Reshaping a minibinder for a Bradyrhizobium DUF1330 protein

The target was a DUF1330 domain-containing protein from Bradyrhizobium jicamae: MPKGYFLSEVDVANTEAYEAYRTRVLPTVEKFGGRFLVRGGQPQAIEGGGFANRVIVIEFDSPEQVMAWYNCSEYQAIVPIRHANAITRAACLIGA

The starting design was an 88-residue minibinder: DQEELERELRFLSLSIQNQRRNYGNARRFYRFARAMYRQLRRSGDPEDRREAARWRRLMRLARRYRREARRSIRRLERRRREVLAELQ

The site on the target combined strand and loop residues, including Asp11, Ala13 and Ala86 through Arg89, with the helical residues Tyr70, Gln76 and His83. The binder's first helix lay along the helical part and reached Ala13, Ala86 and Ile87, while its second helix crossed the strands. All structures here were generated by a model, and all effects on binding were predicted from them, not measured.

The first step combined L14F/A62L, and the modelled interaction became far weaker. Binder Leu14 had only grazed target Asn71, while Ala62 had rested against target Ile87. The variant could not be placed reliably, so its contacts were unknown. Leucine may have been too bulky for the space beside Ile87, but the two substitutions were not tested apart.

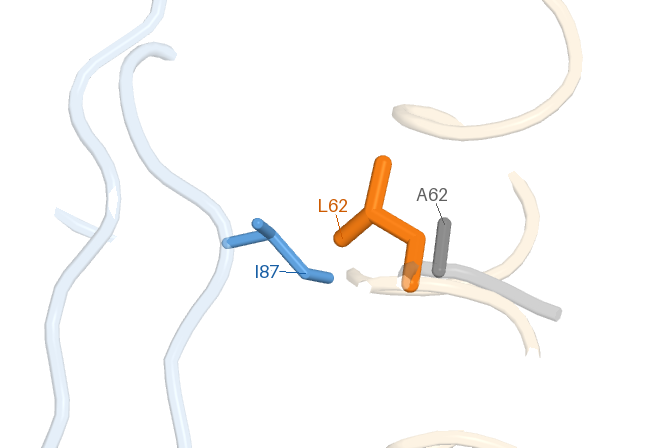
A62L beside target Ile87, with the variant laid onto the earlier design's pose, the old side chain in gray, the new one in orange and the target in blue. Throughout, dashed lines are the polar contacts of just the one model drawn; some don't hold up in repeat predictions, and the text doesn't count them.

Next came F29H/R57I, which also weakened the predicted interaction severely. Binder Phe29 had covered a nonpolar patch formed by target Ala13, Ala86 and Ile87, and Arg57 had made a salt bridge with target Asp11. No dependable binding arrangement emerged. Histidine is more polar than phenylalanine and isoleucine cannot pair with a carboxylate, so either could have contributed.

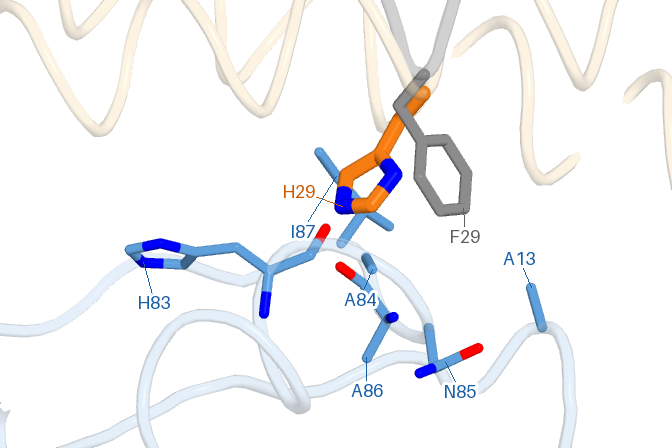
F29H, overlaid on the earlier design's pose, with target Ala13 and His83 through Ile87.

With F29Y/Y65F, the modelled interaction was again far weaker. The pair added a hydroxyl to the binder's ring at 29 and removed one from Tyr65, which had lain across target Ile87, Thr88 and Arg89. The variant's placement was uncertain, though a hydroxyl could plausibly be costly to bury against a nonpolar patch. The starting design remained the running best.

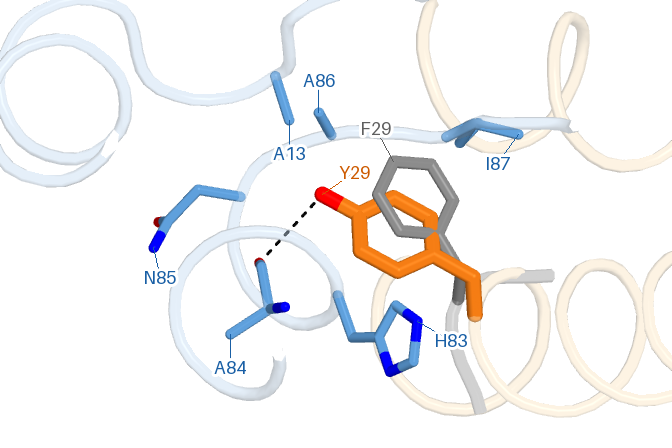
F29Y with target Ala13 and His83 through Ile87.

R57Y/L61K made the modelled interaction stronger. Binder Arg57 had supplied the salt bridge to target Asp11, while Leu61 had leaned on Asp11 and Ile87. Afterward, Tyr57 lay against Asp11 and hydrogen-bonded to it, and Lys61 took over the salt bridge while also bonding to the backbone of target Gly50. The acidic side chain probably suited these polar partners better than it had suited a neighboring leucine. Both substitutions were carried into the running best.

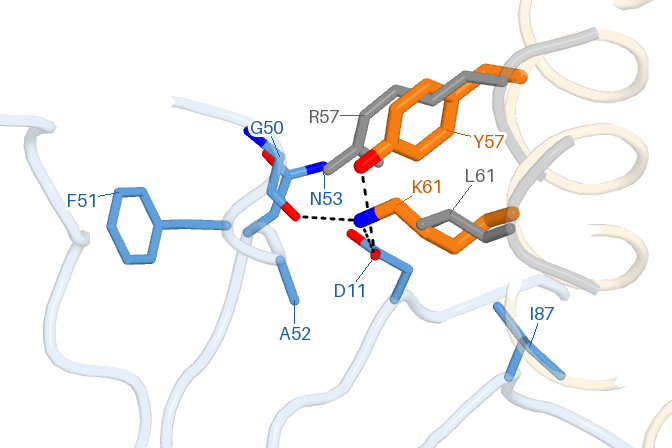
R57Y/L61K with target Asp11, Gly50 through Asn53, and Ile87.

The single substitution N22Y strengthened the predicted interaction further and was kept. Binder Asn22 had scarcely reached target Thu88. Tyrosine settled against both His83 and Thu88 and formed a hydrogen bond to the Thu88 backbone. The larger side chain seemed to span a gap, offering a broad ring for packing along with a polar tip.

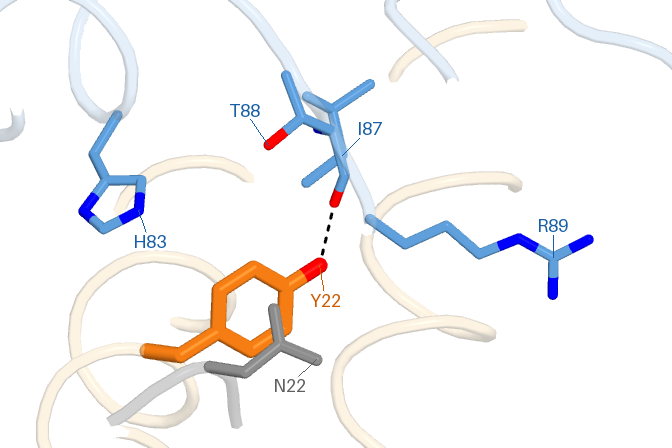
N22Y with target His83, Ile87, Thr88 and Arg89.

A stronger modelled interaction also followed N25A/R60L, which became the running best. Binder Asn25 had hydrogen-bonded to target His83, and alanine gave up that bond while staying in contact. Position 60 had no lasting contact with the target as either arginine or leucine. The contacts did not explain the gain. Alanine favors helices more than asparagine does and may have steadied the first helix, but neither substitution could be credited alone.

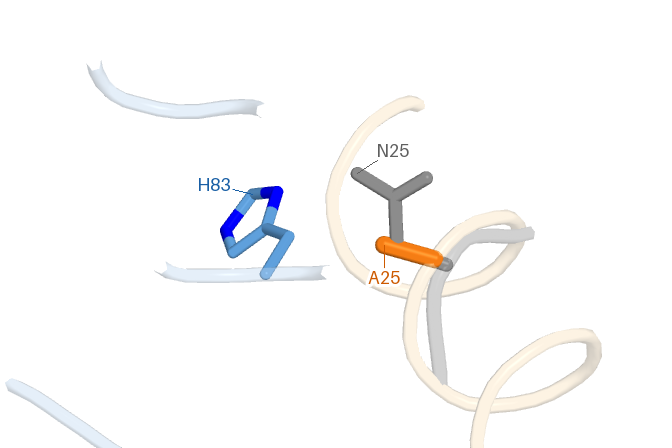
N25A next to target His83.

E68Q left the modelled interaction about the same and was not kept. Binder Glu68 had formed a salt bridge with target Arg89, which glutamine only brushed. At the same time, binder Arg64 no longer sat close to the like charge of Arg89. Losing an attraction and a repulsion together may have evened out.

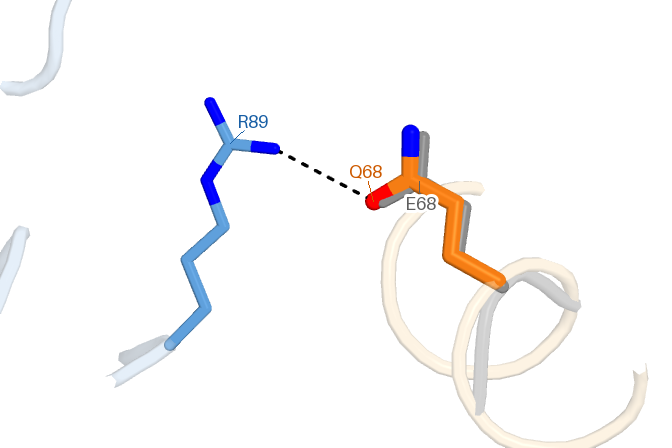
E68Q next to target Arg89.

After L58F/R64Q, predicted binding was essentially unchanged, and the running best stood. Binder Leu58 had touched target Asp11 and Ala13, and phenylalanine extended this to Val12 and Ile87. Gln64 removed the positive charge near target Arg89. Elsewhere, binder Phe29 gained contact with target Ala84, and binder Lys61 with Ile87. However, Lys61 lost its salt bridge and binder Arg54 lost its hydrogen bond to the Val12 backbone, so the added packing may have been paid for in polar contacts.

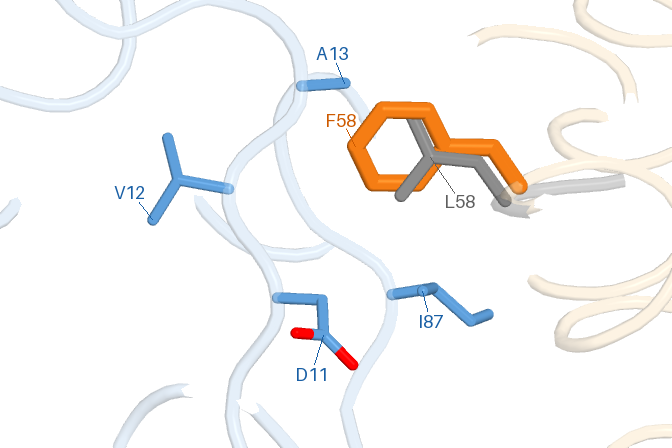
L58F with target Asp11, Val12, Ala13 and Ile87.

S15L made no real difference to the modelled interaction. Binder Ser15 had had no consistent partner, whereas leucine reached target Met67, and binder Lys61 picked up contact with target Ile87. The new nonpolar contact at Met67 was perhaps too peripheral to matter, and the substitution was left behind.

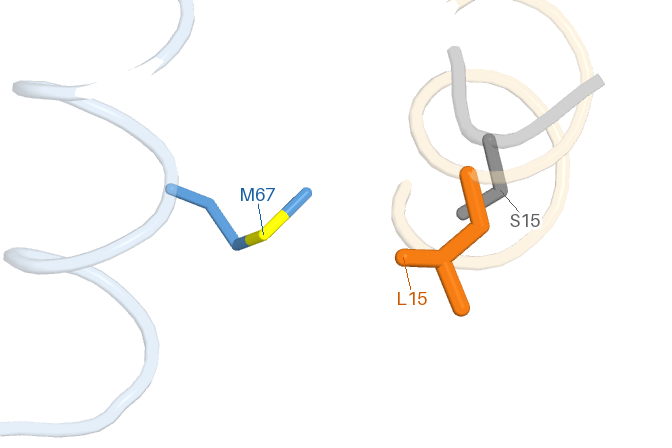
S15L next to target Met67.

The modelled interaction also held level with E51Q/R64Q, which was not adopted. Binder position 51 made no sustained contact with the target in either form. Gln64 again removed the like charge beside target Arg89, and binder Lys61 again lost its salt bridge to target Asp11. That loss may have offset any relief from repulsion.

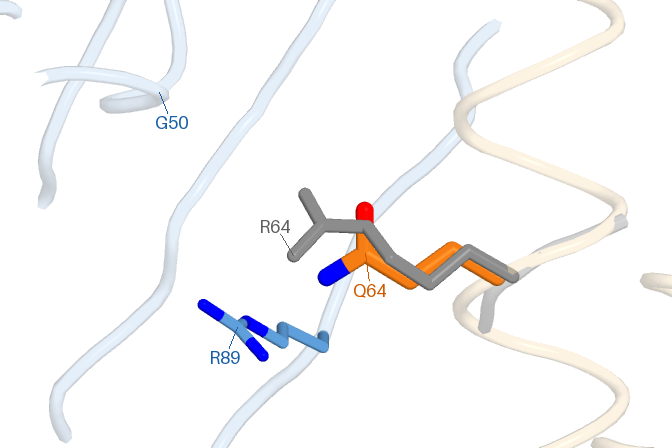
R64Q with target Gly50 and Arg89.

Tried alone, L58F neither strengthened nor weakened the predicted interaction appreciably, and it was not retained. The ring added target Val12 and Ile87 to the leucine's contacts, and binder Phe29 and Lys61 gained packing as before. Meanwhile, the hydrogen bonds from binder Arg54 to target Val12 and from Lys61 to target Gly50 disappeared. Extra bulk here appeared to trade one kind of contact for another.

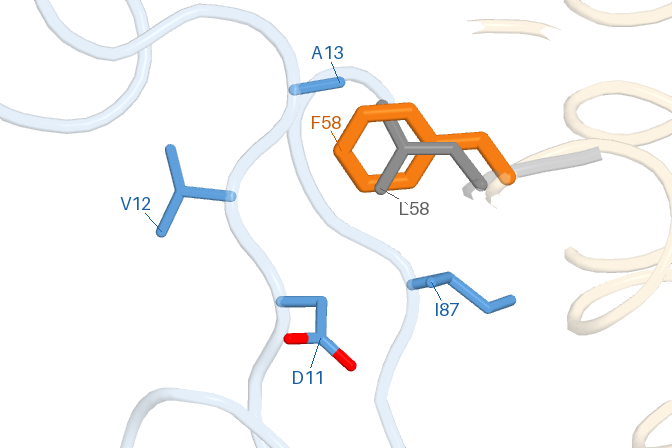
L58F among target Asp11, Val12, Ala13 and Ile87.

F29L/R54Q produced a far weaker modelled interaction. Binder Leu29 still touched target Ala86 and Ile87 but fell short of Ala13. Binder Arg54 had hydrogen-bonded to the backbone of target Val12 and Ala13, and glutamine kept no regular contact. Both substitutions loosened the hold around Ala13, a likely cause of the drop, although their shares could not be separated.

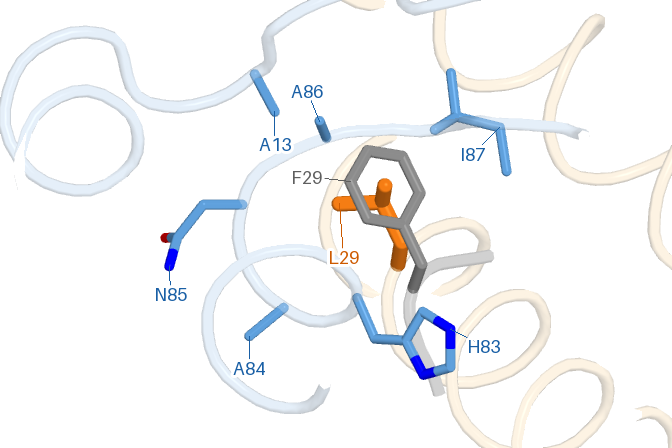
F29L with target Ala13 and His83 through Ile87.

With S43G/P46R, the computed interaction stayed roughly where it was, and the pair was dropped. Binder position 43 lay in the loop between the helices, and position 46 near the start of the second. Neither engaged the target persistently before or after, which fitted the neutral result.

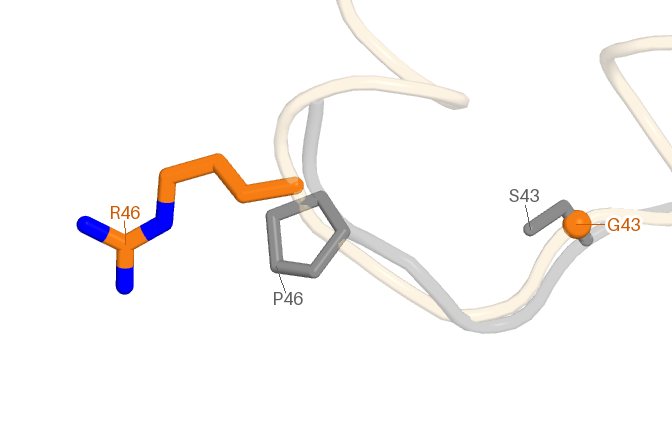
S43G/P46R, with no target residue close enough to be drawn.

F29W/E68D weakened the modelled interaction. Binder Trp29 kept the phenylalanine's partners, added target Ala84 and Asn85, and hydrogen-bonded to the backbone of His83 and Ala86. Binder Arg21, Tyr22 and Leu58 also gained contacts. Yet binder Trp55 and Leu58 both lost touch with target Ala13, and the shorter Asp68 no longer paired with target Arg89. Because losing that salt bridge had been tolerated with E68Q, disruption near Ala13 by the larger ring was a reasonable suspect, though an unproven one.

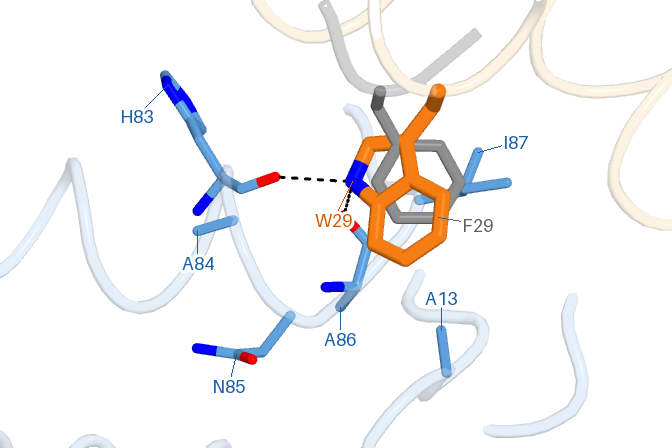
F29W with target Ala13 and His83 through Ile87.

The predicted interaction was far weaker after F29Y/K61F, and the model found no convincing placement for the variant. The pair put a hydroxyl on the binder ring that had faced target Ala13, Ala86 and Ile87. It also removed the lysine that had bonded to target Asp11 and Gly50, a role phenylalanine cannot fill. Either change could have been responsible.

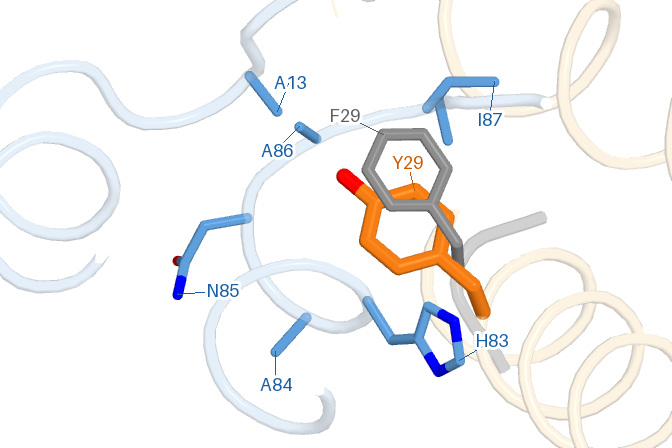
F29Y beside target Ala13 and His83 through Ile87.

E4A/L58F left modelled binding much as it was and did not replace the running best. Binder position 4 made no stable contact before or after. Phe58 once more added target Val12 and Ile87 as partners while binder Arg54 lost its bond to the Val12 backbone, suggesting the same even trade.

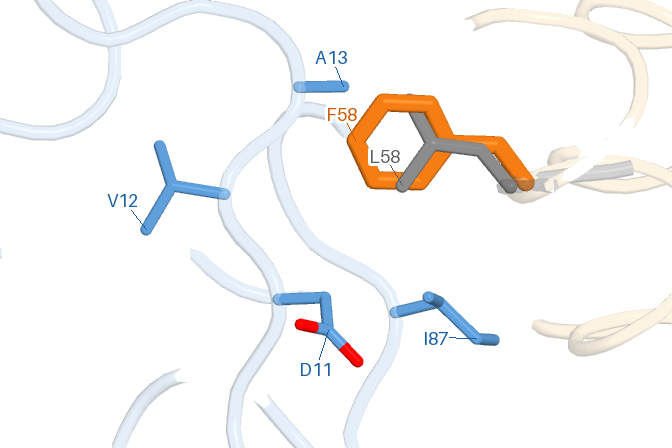
L58F beside target Asp11, Val12, Ala13 and Ile87.

The best design overall carried N22Y/N25A/R57Y/R60L/L61K. Its interface was predicted with confidence, and its modelled interaction was far stronger than that of the starting design.

Its sequence was: DQEELERELRFLSLSIQNQRRYYGAARRFYRFARAMYRQLRRSGDPEDRREAARWRYLMLKARRYRREARRSIRRLERRRREVLAELQ

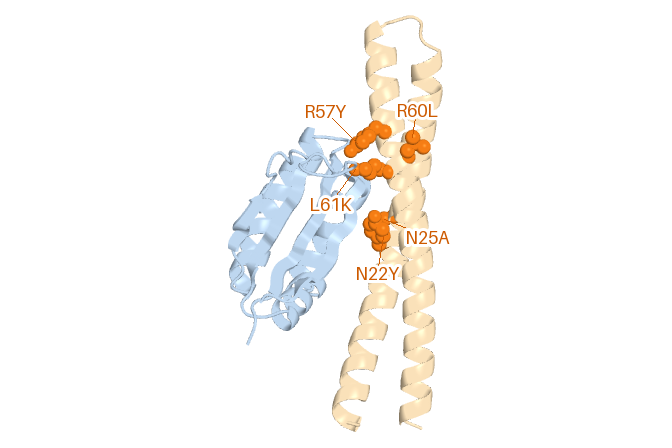
The whole final complex, with the target in pale blue, the binder in pale orange and the side chains that differ from the start as orange spheres.

On the binder's first helix, the predictions favored tyrosine at 22 against target His83 and Thr88, the only gain traced to a single substitution. They also favored a small alanine at 25, tested only alongside leucine at 60, and phenylalanine at 29 over target Ala13, Ala86 and Ile87. Every variant that replaced Phe29 fared worse, although each carried a second change.

On the second helix, they favored tyrosine at 57 together with lysine at 61 as polar partners for target Asp11. The best design also retained Arg54, Trp55 and Leu58 around target Ala13, and a small Ala62 and aromatic Tyr65 against target Ile87. The predictions argued against loosening the hold on Ala13 or replacing Asp11's charged partner with a nonpolar residue. They gave no reward for extra bulk at binder positions 15 or 58, or for neutralizing the binder's charges near target Arg89.